# Side chains at the interface of a minibinder and an acyl carrier protein

The target is an acyl carrier protein from Streptosporangiaceae: MDDLLPQIKSMLAEALGDGRAAEELGDDADIIRELGMDSIQLINFLFMVEDRFDVELDFDRLDIEGLYSIRAFCGFVLSHVNALA

The starting design is an 84-residue minibinder: SPPRPGETGAEHRRRERAERLVQFMGGFIRILAPRSQEPAVRRELQEFVRGVRATRVEVAGYGYTRLVRQADELLRILEAALAS

In silico complex, binder last:
């Protein structure tokens, strides 16, 4: 968890591409409403996550709360990483 | 999905990425569509119309028929949500 959150924020900052540093993103920031990501940026972010952690994210398990905060999204990602044994 | 006869490694990776892209868009569209009255959600759904249409053109050009059908279903969901 501790080193996952900085990595997720770094990838989000890269996908946004608007000059914000990873450290400027609040851990509880709403990915859709507060970060202003469009659909292309969001999809590119998700591909980056899958490539970085070598996982296939299961969107049947994602609920809308996973889009309301970076912290919640990290929990979603972590559940896939731990399942790979 | 597994490689098809005659498919190169690069072509297989291309098709799998297209499959993942459609799955990602579908997941978000289904989560967001019931909330289409919220302005921020409606803007995202409008962005997804453009993304799904572009993806449809691409996968049709490669002959990925199942993905074309999935894209068309997503467009129906989007159109219904945005018409409400």
């Amino acid at each position: 968890m501790d080193d996952l959150l900085p990595q997720i924020k770094s990838m989000l900052a890269e996908a946004l591409g608007d000059g914000r540093a990873a450290e400027e993103l609040g851990d509880d920031a709403d990915i859709i409403r507060e970060l202003g990501m469009d659909s292309i940026q969001l999809i590119n972010f998700l591909f980056m996550v899958e490539d970085r952690f070598d996982v296939e994210l299961d969107f049947d398990r994602l609920d809308i709360e996973g889009l309301y905060s970076i912290r919640a999204f990290c929990g979603f990602v972590l559940s896939h990483v731990n399942a790979l044994a | 999905s597994p490689p098809r006869p005659g498919e190169t490694g690069a072509e297989h990776r291309r098709r799998e990425r297209a499959e993942r892209l459609v799955q990602f868009m579908g997941g978000f569209i289904r989560i967001l569509a019931p909330r289409s009255q919220e302005p921020a959600v409606r803007r995202e759904l409008q962005e997804f119309v453009r993304g799904v249409r572009a993806t449809r053109v691409e996968v049709a050009g490669y002959g990925y028929t199942r993905l074309v059908r999935q894209a068309d279903e997503l467009l129906r969901i989007l159109e219904a949500a945005l018409a409400s």

The site on the target is largely helical. Helix 1 of the binder lies across a hydrophobic surface that includes target Leu42, Ile43, Leu46, Phe47 and Phe59, bordered by Glu50. Helix 2 faces a more polar stretch around target Asp38 and Ser39.

All structures and binding changes here are computed, and none is confirmed by experiment. Each design makes one mutation in the baseline, the best binder so far, and is compared with it.

## The end of helix 1 and the patch around target Ser39

With tyrosine in place of Ile31, the binder's predicted grip is about as tight as before. Isoleucine contacts target Leu62 and Ile64, while tyrosine keeps only Ile64. The pose shifts, trading contacts elsewhere, and the salt bridge from binder Glu38 to target Arg33 is lost. Ile31 stays.

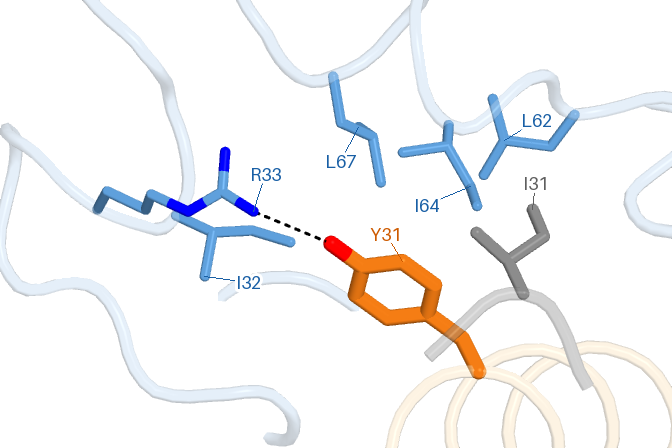
Tyrosine (orange) in place of Ile31 (gray), with target Ile32, Arg33, Leu62, Ile64 and Leu67 in blue. Here and below, any dashes link polar atoms that lie close in one sampled model; a bond that most other predictions lack is treated as absent in the text.

For serine in place of Glu47, the computed binding outlook is strongly positive. The glutamate holds its negative charge near that of target Asp38. Serine is neutral and hydrogen-bonds with target Ser39, through both side-chain and backbone atoms. Relief of repulsion and the new bonds probably both contribute. Ser47 enters the baseline.

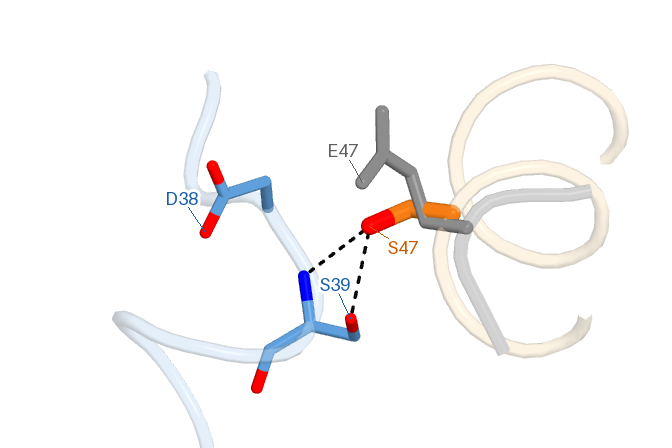
Serine in place of Glu47, with target Asp38 and Ser39.

The model suggests that glutamine in place of Gly51 leaves affinity far lower. Glycine has no stable contact from this helix 2 position, and glutamine only grazes target Ser39 and Ile40. Despite new contacts elsewhere, binder Ser47 loses its backbone-mediated bonds to target Ser39, and binder Met25 leaves target Ile43. Those losses may explain the drop. Gly51 stays.

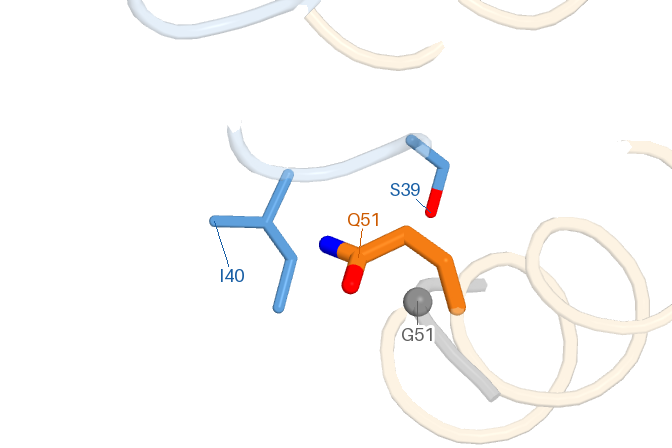
Glutamine in place of Gly51, with target Ser39 and Ile40.

Here methionine in place of Glu44 raises predicted binding. Glutamate lies against target Asp38 and bonds to the Ser39 backbone. Methionine gives up that bond but spreads across target Met37, Asp38, Ser39 and Leu42. A flexible, nonpolar chain plausibly fits better while removing another negative charge from beside the aspartate. Met44 joins Ser47 in the baseline.

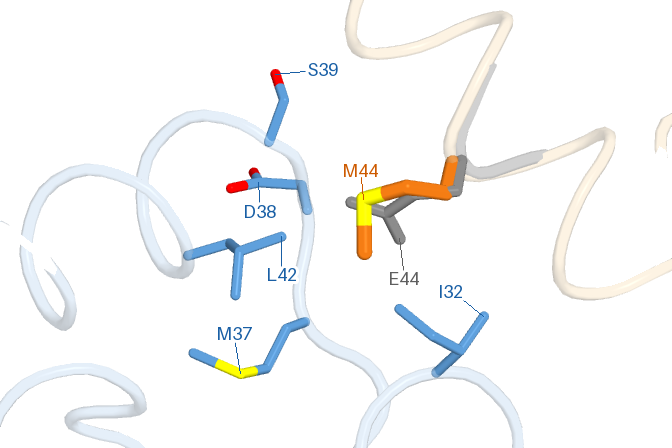
Methionine in place of Glu44, with target Ile32, Met37, Asp38, Ser39 and Leu42.

## The hydrophobic surface and its rim

In this model, serine in place of Gly27 appears to leave binding no better or worse. Glycine skims target Phe59 and serine rests against it, but binder Leu21 loses target Ile43, perhaps offsetting the gain. The baseline keeps glycine.

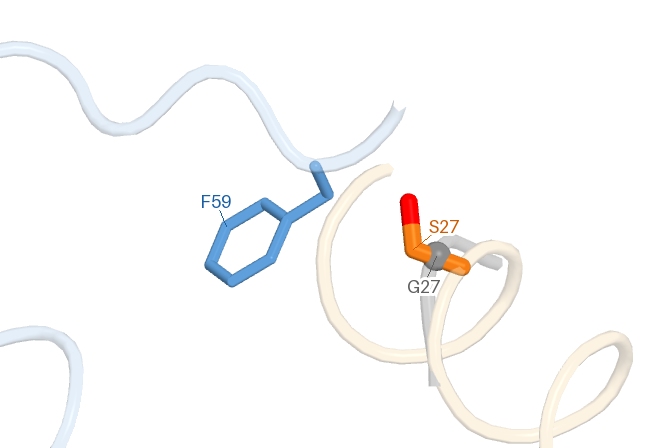
Serine in place of Gly27, with target Phe59.

With isoleucine in place of Phe24, the modelled grip is essentially unchanged. Isoleucine retains the ring's contacts with target Ile43, Leu46, Phe47 and Phe59, though not Glu50. This suggests that an aliphatic side chain can cover the patch about as well as an aromatic one. Phe24 stays.

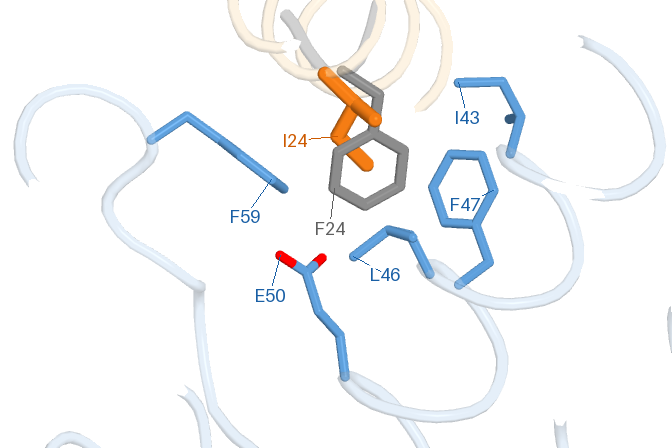
Isoleucine in place of Phe24, with target Ile43, Leu46, Phe47, Glu50 and Phe59.

For glutamine in place of Phe48, the predicted outlook is negative. From helix 2, the ring covers target Ser39, Leu42 and Ile43, whereas the polar amide only brushes Ser39. Neighbouring binder Ser47 also loses some of its hydrogen bonding to that serine, so the cost may extend beyond packing. The mutation is dropped.

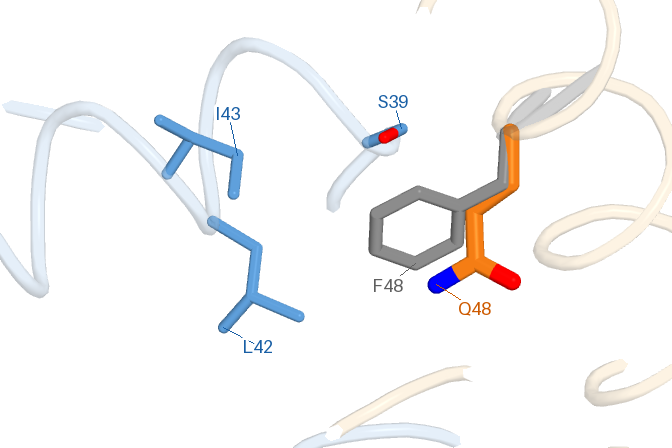
Glutamine in place of Phe48, with target Ser39, Leu42 and Ile43.

The model suggests that isoleucine in place of Phe48 leaves affinity about where it was. Isoleucine also makes only glancing contact with target Ser39, so lost ring packing alone cannot explain the glutamine result. This time binder Ser47 keeps its bonds, and binder Arg30 gains hydrogen bonds to the backbone of target Phe59 and Leu62, which may compensate. Phe48 stays.

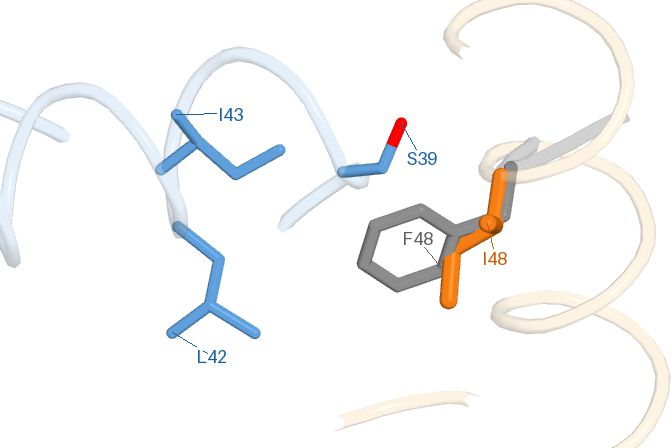
Isoleucine in place of Phe48, with target Ser39, Leu42 and Ile43.

Here lysine in place of Leu32 sharply lowers computed binding. Leucine touches target Ile32, while lysine forms a salt bridge with target Asp63 instead. Binder Ile31 loses target Leu62 and Ile64, and binder Phe28 loses target Leu46. The new charge pair apparently cannot repay the disrupted packing along helix 1. Leu32 is retained.

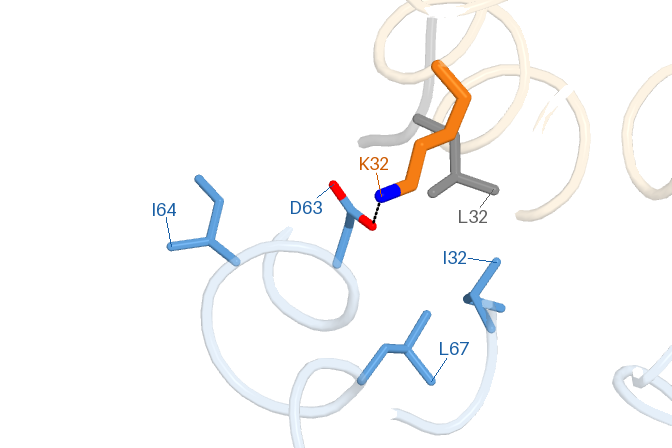
Lysine in place of Leu32, with target Ile32, Asp63, Ile64 and Leu67.

In this model, histidine in place of Phe48 appears to make a weaker binder. Histidine touches and hydrogen-bonds to target Ser39 but misses Leu42 and Ile43. As with glutamine, binder Ser47 loses part of its bonding, suggesting that a polar neighbour unsettles it. The baseline is unchanged.

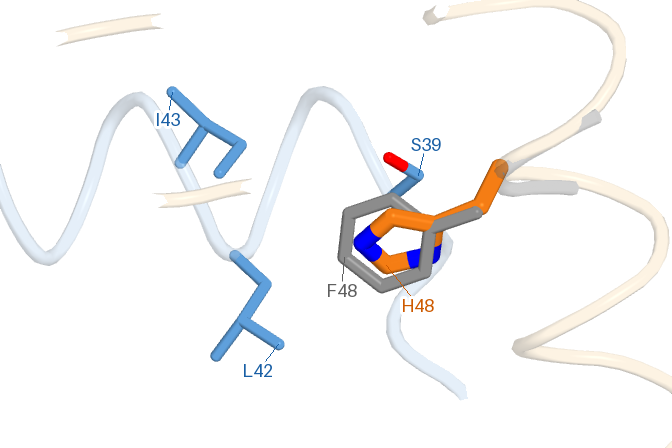
Histidine in place of Phe48, with target Ser39, Leu42 and Ile43.

With lysine in place of Phe24, the expected grip is looser. Lysine forms a salt bridge with target Glu50 and still meets Phe59, but gives up target Ile43, Leu46 and Phe47. Isoleucine keeps those contacts and is tolerated, so nonpolar coverage seems to matter more than charge pairing here. Phe24 stays.

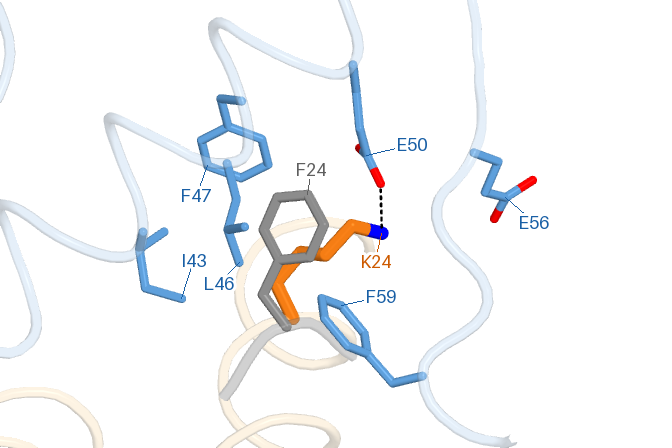
Lysine in place of Phe24, with target Ile43, Leu46, Phe47, Glu50, Glu56 and Phe59.

For methionine in place of Arg20, the computed outlook is strongly negative. Both side chains lie against target Phe47, but only arginine makes a salt bridge to target Glu50 and a hydrogen bond to the Leu57 backbone. Just one helical turn from binder Phe24, polar interactions appear to be what counts. Arg20 is retained.

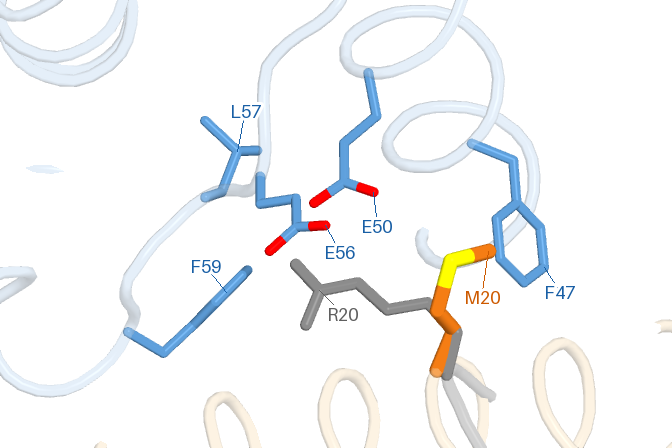
Methionine in place of Arg20, with target Phe47, Glu50, Glu56, Leu57 and Phe59.

The model suggests that aspartate in place of Gly27 leaves affinity roughly level. Like serine, it makes fuller contact with target Phe59. Meanwhile binder Phe28 loses target Leu62, and binder Ser47 loses a bond to target Ser39. Position 27 seems tolerant of small polar side chains, and glycine stays.

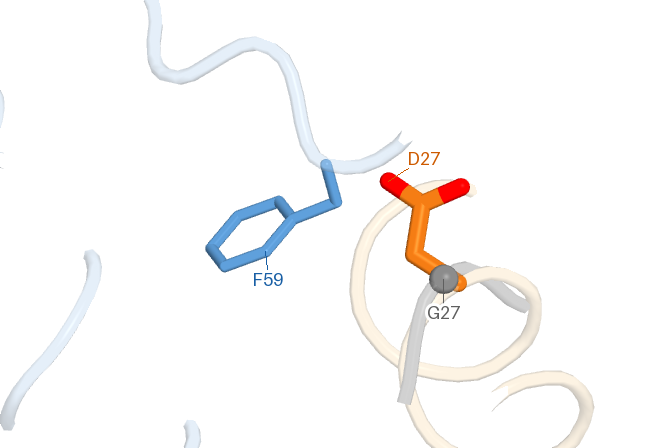
Aspartate in place of Gly27, with target Phe59.

## Along helix 2

Here glutamine in place of Gly51, now on the baseline carrying Met44, raises predicted binding. Where glycine has no lasting contact, glutamine settles against target Ser39 and Ile40, hydrogen-bonding to the former and to the backbone of the latter. Binder Ser47 keeps its bonds and adds packing against target Ser39.

The earlier Gln51 design, which fares far worse than its own baseline, differs only in having Glu44. Methionine may seat helix 2 so that glutamine can reach its partners without disturbing Ser47. Gln51 enters the baseline.

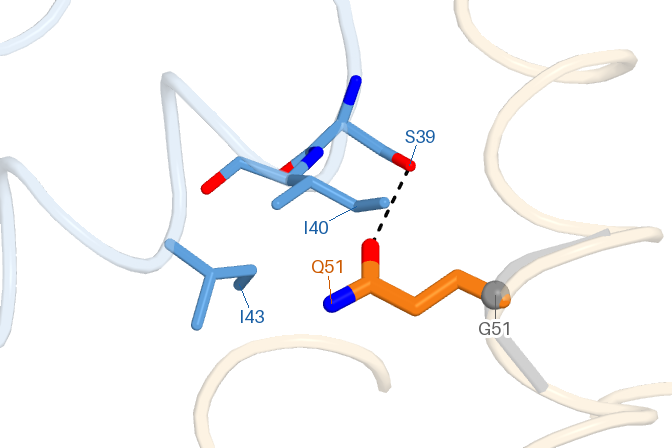
Glutamine in place of Gly51, with target Ser39, Ile40 and Ile43.

In this model, serine in place of Met44 appears to leave the binder far worse at binding. Methionine's broad packing shrinks to faint contact with target Ile32, Met37 and Leu42, and binder Phe24 and Phe28 lose contacts too. Since serine is also neutral, methionine's advantage probably involves nonpolar bulk and not just charge removal. Met44 stays.

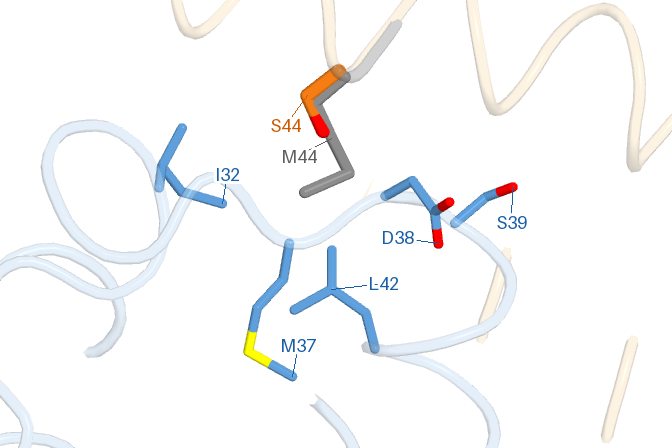
Serine in place of Met44, with target Ile32, Met37, Asp38, Ser39 and Leu42.

With phenylalanine in place of Ala40, the predicted grip is looser. Alanine fits against target Ile32 and Arg33, while the ring keeps only Arg33. Binder Glu38 gains a bond to target Tyr68, but binder Phe28 and Phe48 lose target Leu62 and Leu42, respectively. The ring may be too large for this spot, and Ala40 is retained.

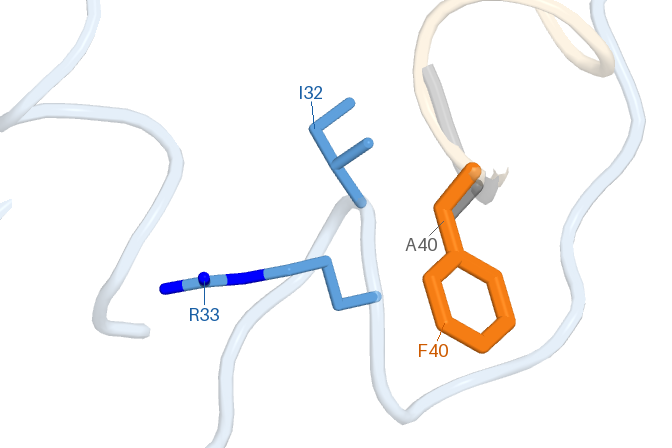
Phenylalanine in place of Ala40, with target Ile32 and Arg33.

## Helix 1 opposite the target's leucines

For glutamate in place of Phe28, the computed binding outlook is strongly negative. Phenylalanine sits among target Leu42, Leu46, Phe59, Leu62 and Leu67. The variant cannot be placed reliably on the target, so its contacts are unknown, although burying a charge among those residues would plausibly be costly. Phe28 stays.

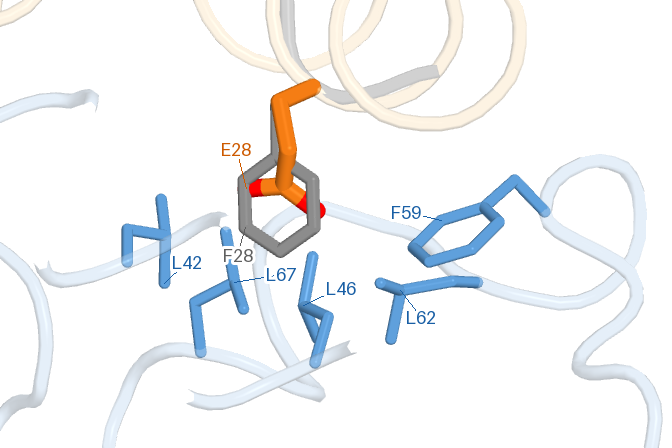
Glutamate in place of Phe28, overlaid on the baseline's pose, with target Leu42, Leu46, Phe59, Leu62 and Leu67.

## The whole interface

The best design overall carries Met44, Ser47 and Gln51. Its interface is modelled with confidence, and it is predicted to bind far better than the start.

Its sequence is: SPPRPGETGAEHRRRERAERLVQFMGGFIRILAPRSQEPAVRRMLQSFVRQVRATRVEVAGYGYTRLVRQADELLRILEAALAS

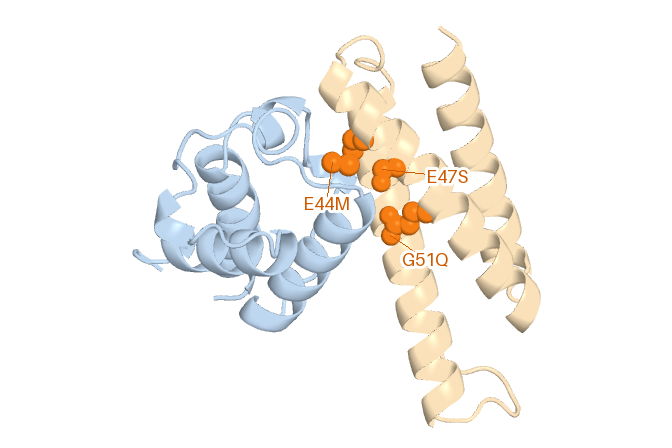
The final complex, with the target in pale blue, the binder in pale orange and the mutated side chains Met44, Ser47 and Gln51 as orange spheres.

On binder helix 1, the predictions favor hydrophobic side chains over the target's nonpolar surface: phenylalanine or isoleucine at 24, phenylalanine at 28 and leucine at 32. At the rim, they favor arginine at 20, which reaches target Glu50 and the Leu57 backbone. Positions 27 and 31 tolerate the mutations tried.

On helix 2, they favor a small residue at 40, a long nonpolar one at 44 and a hydrophobic one at 48. Neutral hydrogen-bonding side chains suit target Ser39 and Ile40: serine at 47 and, with Met44 present, glutamine at 51.

The predictions argue against glutamate beside target Asp38, a bulky ring at 40, a short polar residue at 44 and polar residues at 48. They also disfavor trading hydrophobic packing for charge at 24, 28 or 32, even where a salt bridge results.